User: The target is a phenol hydroxylase from Pseudomonadota, possibly just one domain of it, and the binder is an antibody Fv.

Target: MMSKEKFLKYVHVTGLQSNKFIEFDFAIGDPLLYVELILPIDQFQVFCAKNKVLFLTPEQVKEVDYDRLKWRYGSPGELEEA

Starting design: VH: EVQLQESGPSLVKPSQTLSLTCSVTGDSMSSEILSWIRKFPGNKLEYMGYIFDDGDTFYHPSLKSRISITRDTSKNQYYLQLNSVTTEDTATYYCARYFMDYWGQGTSVTVSS VL: DIVLTQSPATLSVTPGDSVSLSCRASQSLYYNLHWYQQKSHESPRLLIKYVAFRSSGIPSRFSGSGSGTDFTLSINSVETEDFGMYFCQQISPSLTTFGGGTKLEIK

How does this design sit on the target?

Model: The predictions cannot place it reliably. All structures and binding effects here are computed estimates that would need testing at the bench. Residues are numbered sequentially along VH, VL and the target, and each candidate is compared with the parent, the best design so far.

User: What does VH Asp54Trp do?

Model: It is predicted to stabilize the complex, so this candidate becomes the parent. The Fv now has a defined pose, with Trp54 in CDR-H2 resting against target Leu8. A broad ring probably suits that nonpolar side chain better than a charged carboxylate does.

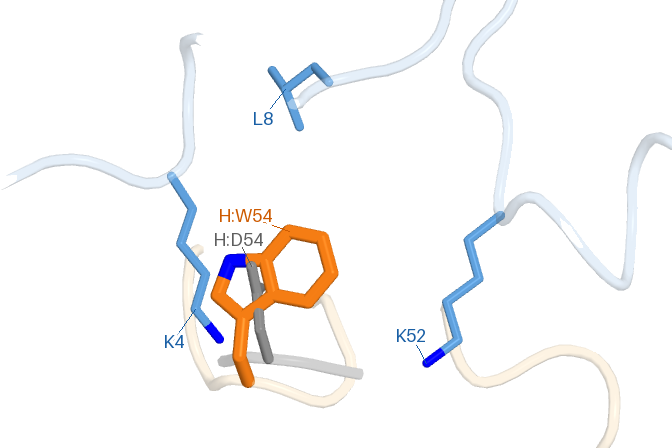
VH Asp54Trp near target Lys4, Leu8 and Lys52, with the old binder laid onto the new pose, the old side chain gray, the new one orange and target residues blue. Dashes in these pictures mark polar contacts in a single prediction; the text counts only contacts that most of the models share.

User: What about VL Tyr50Met together with VL Ile91Asn?

Model: The pair is predicted to destabilize the complex greatly and is dropped. In the parent, Tyr50 in CDR-L2 lies against target Val13, Ile22, Ile41, Phe44 and Phe55, while Ile91 in CDR-L3 also meets target Phe55. The candidate has no reliable pose. Disrupted hydrophobic packing is plausible, but this comparison cannot separate the two replacements.

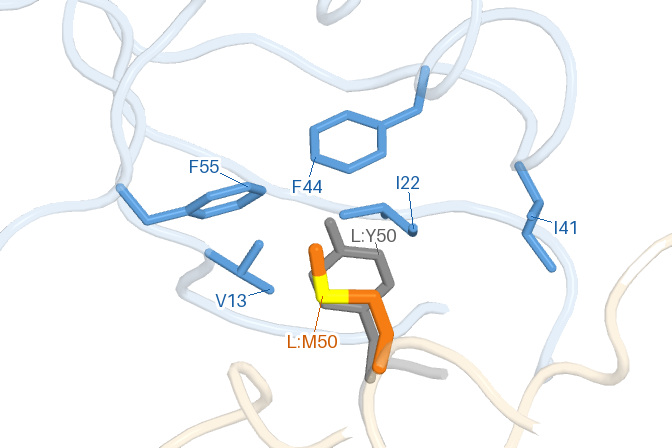
VL Tyr50Met with target Val13, Ile22, Ile41, Phe44 and Phe55.

User: And VH Phe52Trp with VH Asp56Gln?

Model: Predicted stability is about the same, so the parent stays. In CDR-H2, Trp52 keeps the phenylalanine's contact with target Leu54 and adds target Lys52, but VH Tyr98 loses its own contact with that leucine. These changes may offset each other. Neither residue at VH position 56 steadily touches the target.

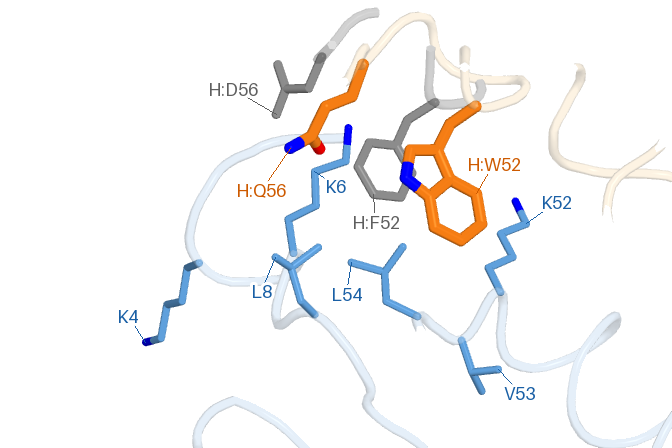
VH Phe52Trp and Asp56Gln with target residues including Leu8, Lys52 and Leu54.

User: How does VH Phe99Tyr fare?

Model: This replacement is predicted to stabilize the complex and is carried forward. Phe99 in CDR-H3 sits against target Cys48, Val53 and Phe55. Tyrosine keeps those contacts, adds target Ala49, and hydrogen-bonds to the target backbone at Cys48 and Val53. The added hydroxyl seems to outweigh two losses: the bond from VL Asn32 to target His12, and the contact of VL Tyr50 with target Phe55.

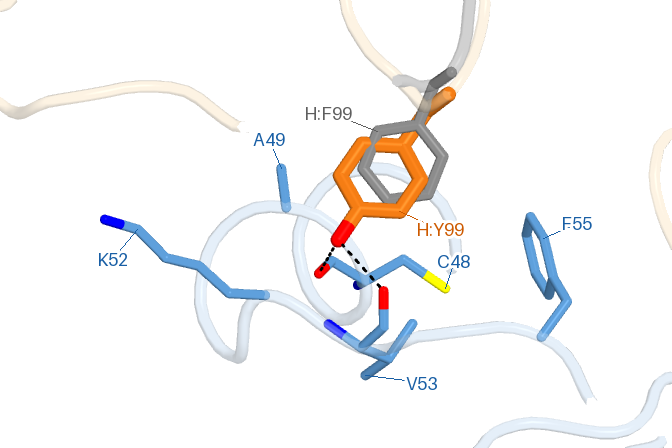
VH Phe99Tyr with target Cys48, Ala49, Lys52, Val53 and Phe55.

User: What happens with VL Tyr30Ser?

Model: The complex is predicted to be destabilized, so tyrosine stays. In CDR-L1, Tyr30 lies against target His12, Thr14 and Asp65 and hydrogen-bonds to that aspartate. Serine only grazes target Val13 and Thr14. It also has a hydroxyl, but apparently lacks the reach and surface that the ring provides.

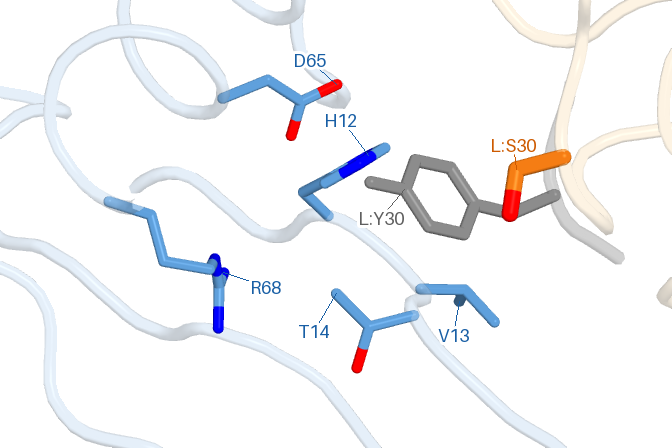
VL Tyr30Ser with target His12, Val13, Thr14, Asp65 and Arg68.

User: What about VH Tyr99Val?

Model: Valine is predicted to destabilize the complex and is not kept. It makes no lasting target contact, giving up the tyrosine's packing and backbone hydrogen bonds, presumably because it is too short. VH Ser31 also loses its bond to target Lys52. Gains elsewhere, including the restored bond from VL Asn32 to target His12, do not appear to compensate.

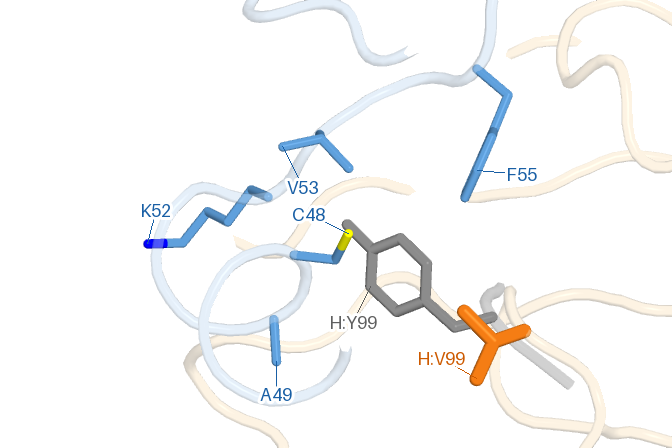
VH Tyr99Val with target Cys48, Ala49, Lys52, Val53 and Phe55.

User: And next door, VH Tyr98Leu?

Model: That is also predicted to destabilize the complex, leaving the parent unchanged. Tyr98 in CDR-H3 rests on target Leu54 and Phe55 and hydrogen-bonds to the latter's backbone. Leucine merely brushes target Val53, and the bond from VH Ser31 to target Lys52 disappears. Nonpolar character alone seems insufficient here.

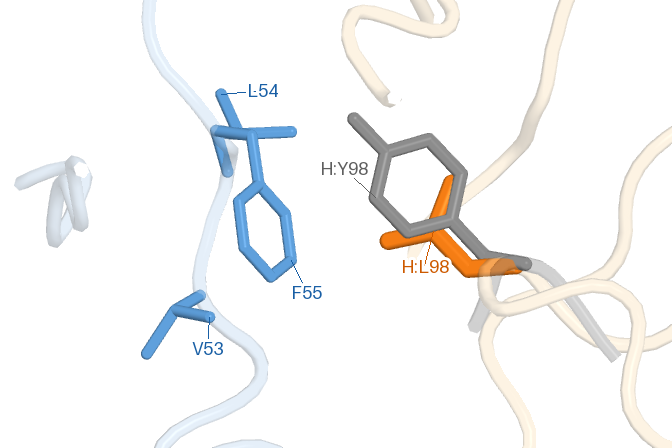
VH Tyr98Leu with target Val53, Leu54 and Phe55.

User: What does VL Tyr50Gln do?

Model: The prediction is a destabilized complex, so it is set aside. Tyrosine spans target Val13, Ile22, Ile41 and Phe44, whereas glutamine reaches only Ile22 and Phe44. A flexible polar amide is probably a poor cover for this hydrophobic patch. Nearby VL residues gain contacts, but VH Tyr98 loses its packing and hydrogen bond with target Phe55.

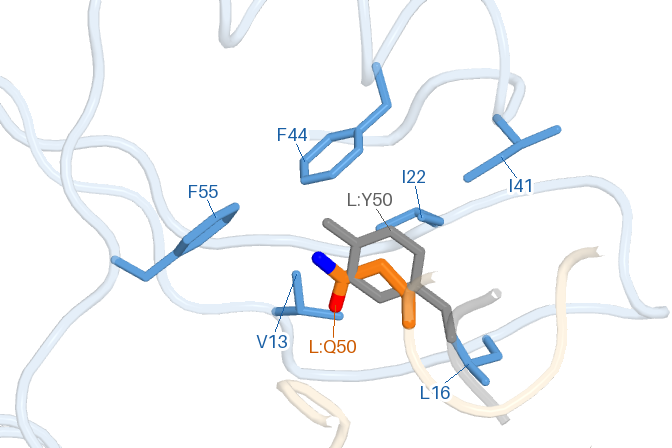
VL Tyr50Gln with target residues including Val13, Ile22, Ile41 and Phe44.

User: How about VH Tyr99Trp?

Model: It is predicted to destabilize the complex, and the parent keeps tyrosine. Tryptophan still meets target Cys48, Val53 and Phe55, but loses target Ala49 and the backbone hydrogen bonds. The bond from VH Ser31 to target Lys52 goes too. Taken with phenylalanine and valine, this suggests that the site favors a ring carrying a well-placed hydroxyl.

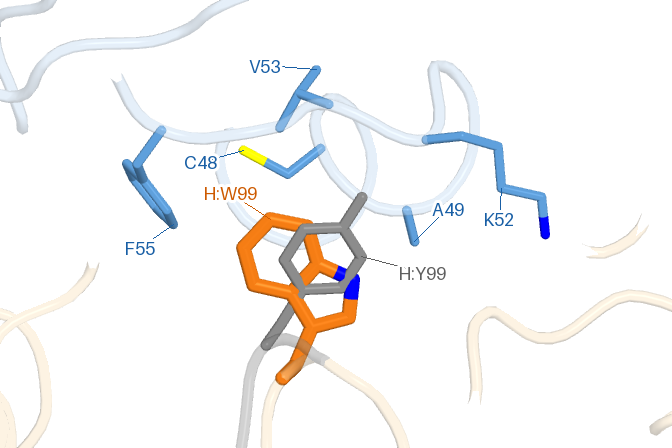
VH Tyr99Trp with target Cys48, Ala49, Lys52, Val53 and Phe55.

User: What does VL Tyr50Met do on its own?

Model: Alone, it is predicted to destabilize the complex greatly and is discarded. Methionine keeps target Val13 and Phe44 and gains Phe55, but lets go of Ile22 and Ile41. Hydrogen bonds from VL Asn32 to the target Val13 backbone and from VH Ser31 to target Lys52 also vanish. Tyrosine's shape may matter beyond simple hydrophobicity, though the contacts do not clearly explain why methionine fares worse than glutamine.

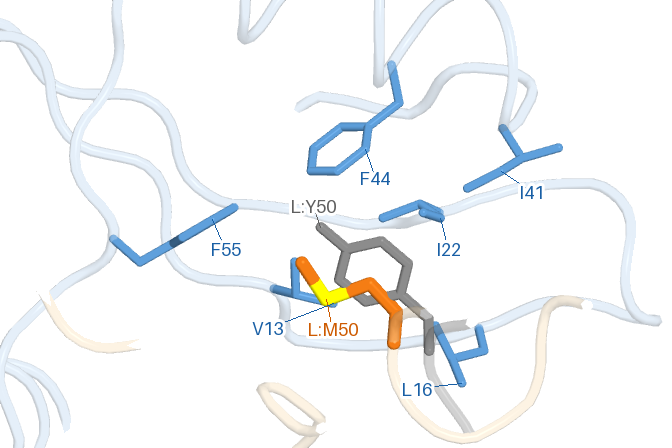
VL Tyr50Met with target Val13, Leu16, Ile22, Ile41, Phe44 and Phe55.

User: And VL Phe53Trp?

Model: A large destabilization is predicted, so phenylalanine stays. In CDR-L2, Phe53 nestles among target Leu16, Asn19, Lys20, Ile22 and Ile41. Tryptophan retains all but Ile22, while VL Pro93 gains target Leu56. The bigger ring may fit awkwardly, but such modest contact changes do not account for the size of the effect.

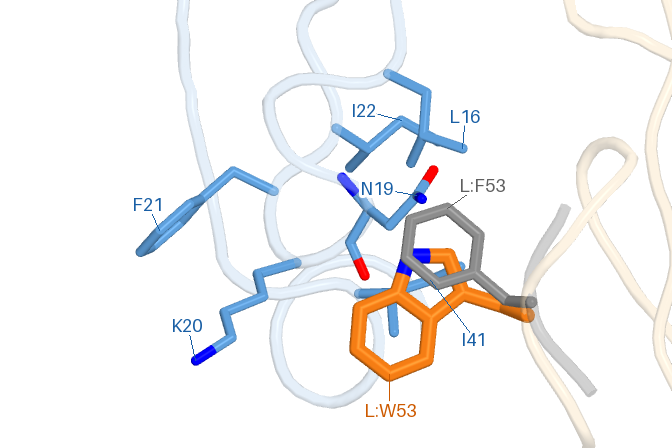
VL Phe53Trp with target Leu16, Asn19, Lys20, Phe21, Ile22 and Ile41.

User: What about VH Phe52Tyr with VL Ser92Asn?

Model: Together they are predicted to stabilize the complex, and this candidate becomes the parent. VH Tyr52 keeps the phenylalanine's contacts with target Leu8 and Leu54, adding packing and a backbone hydrogen bond at target Lys52. In CDR-L3, Asn92 trades the serine's contact with target Phe55 for target Leu56 and Pro58, and bonds to that leucine's backbone. VH Trp54 also gains target Phe7, and VL Ser94 gains target Pro58. Both new bonds plausibly help, but neither replacement can be credited alone.

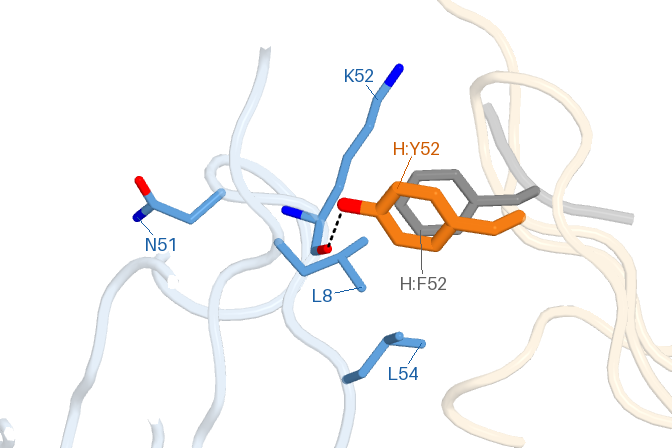
VH Phe52Tyr with target Leu8, Asn51, Lys52 and Leu54.

User: How does VL Leu95Ile fare?

Model: It is predicted to leave stability essentially unchanged and is not adopted. Neither side chain at this CDR-L3 position stays in contact with the target, which probably explains the indifference.

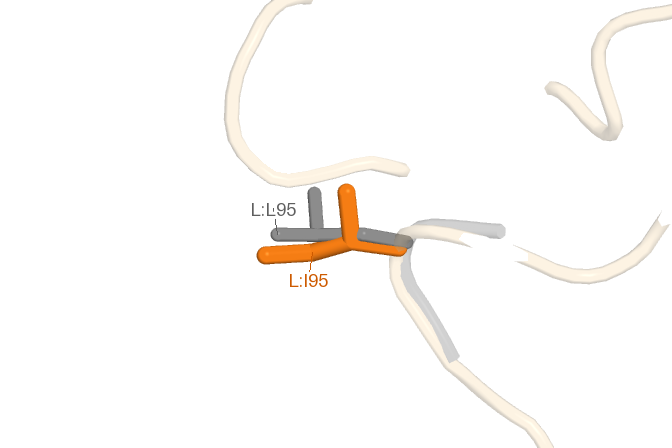
VL Leu95Ile, with no target residue close enough to be drawn.

User: What happens with VH Tyr98Phe?

Model: Removing the hydroxyl is predicted to destabilize the complex greatly, so the parent stands. Tyrosine's contact with target Leu54 and its bond to the target Phe55 backbone are lost, and the remaining ring only skims Phe55. VH Ser31 and VH Tyr52 also lose their bonds to target Lys52. Together with the leucine result, this suggests that the hydroxyl holds the ring in place and steadies neighboring loops.

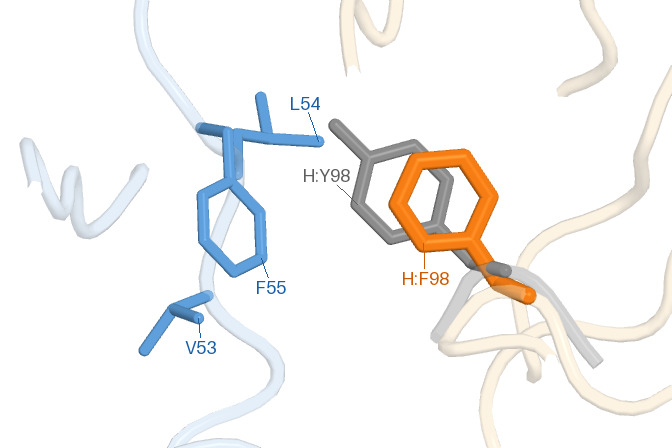
VH Tyr98Phe with target Val53, Leu54 and Phe55.

User: And VH Trp54Asp?

Model: This reversal is predicted to destabilize the complex severely, and tryptophan is retained. Its ring covers target Lys6, Phe7 and Leu8. Aspartate instead forms a salt bridge with target Lys52, as does VH Asp56, while the pose shifts and VH Tyr50 leaves target Leu54. The new charge pairs apparently cannot replace the ring's packing.

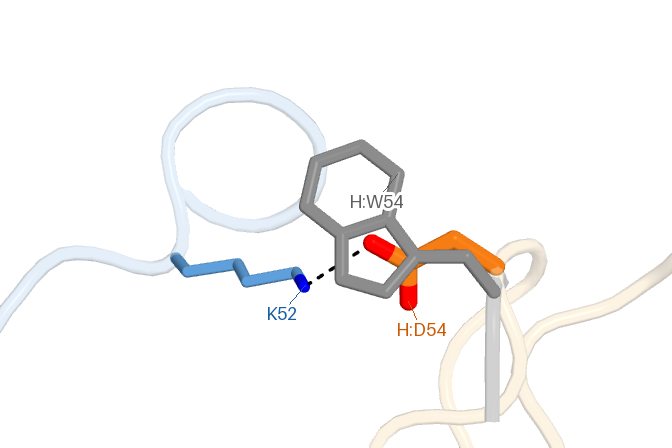
VH Trp54Asp with target Lys52, the old binder laid onto the new pose.

User: What does VH Ser31Gln do?

Model: No appreciable change in stability is predicted, so serine stays. Both residues at this CDR-H1 position bond to target Lys52 through their own backbone, which is probably why the side chain swap matters little.

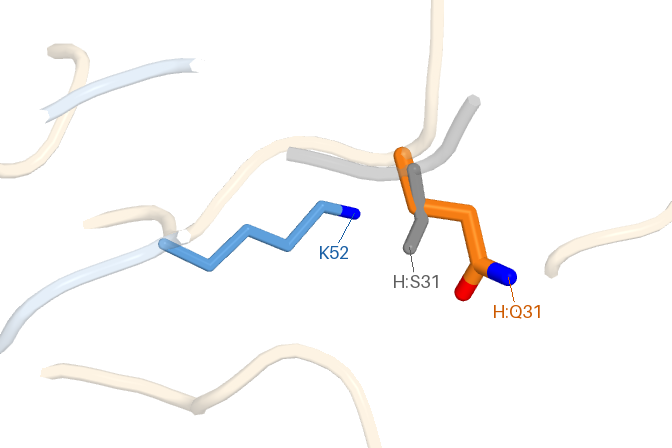
VH Ser31Gln with target Lys52.

User: Which design comes out best overall?

Model: It is the one carrying VH Phe52Tyr, VH Asp54Trp, VH Phe99Tyr and VL Ser92Asn. Its complex is predicted to be far more stable than the starting one, with moderate confidence in the modelled interface.

Final design: VH: EVQLQESGPSLVKPSQTLSLTCSVTGDSMSSEILSWIRKFPGNKLEYMGYIYDWGDTFYHPSLKSRISITRDTSKNQYYLQLNSVTTEDTATYYCARYYMDYWGQGTSVTVSS VL: DIVLTQSPATLSVTPGDSVSLSCRASQSLYYNLHWYQQKSHESPRLLIKYVAFRSSGIPSRFSGSGSGTDFTLSINSVETEDFGMYFCQQINPSLTTFGGGTKLEIK

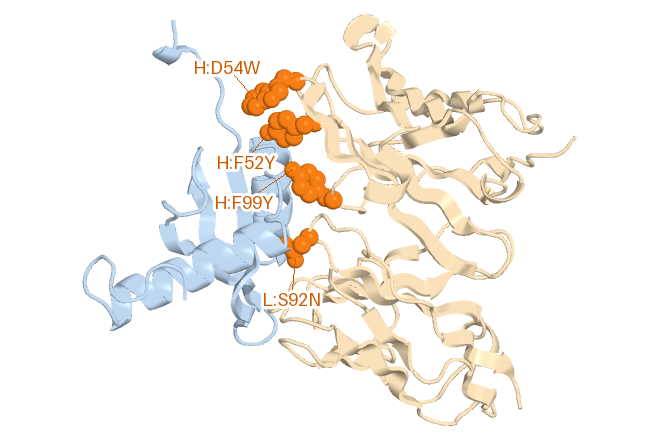
The whole final complex, with the target pale blue, the binder pale orange and side chains that differ from the start as orange spheres.

User: What does this target want from a binder?

Model: The predictions favor well-fitted aromatic rings on its nonpolar patches: VH Trp54 on target Phe7 and Leu8, and VL Tyr50 and VL Phe53 around target Ile22 and Ile41. They also favor tyrosines that both pack and hydrogen-bond, with VH Tyr98 reaching the target backbone at Phe55, VH Tyr99 reaching it at Cys48 and Val53, and VL Tyr30 bonding to target Asp65. VH Tyr52 and VL Asn92 extend the backbone bonding, though they are supported only as a pair.

The predictions argue against giving up the tyrosines at VH 98 and 99, shortening VL 30 to serine, putting a flexible chain at VL 50, enlarging VL 53 to tryptophan, or trading the ring at VH 54 for an acid, even one that gains a salt bridge.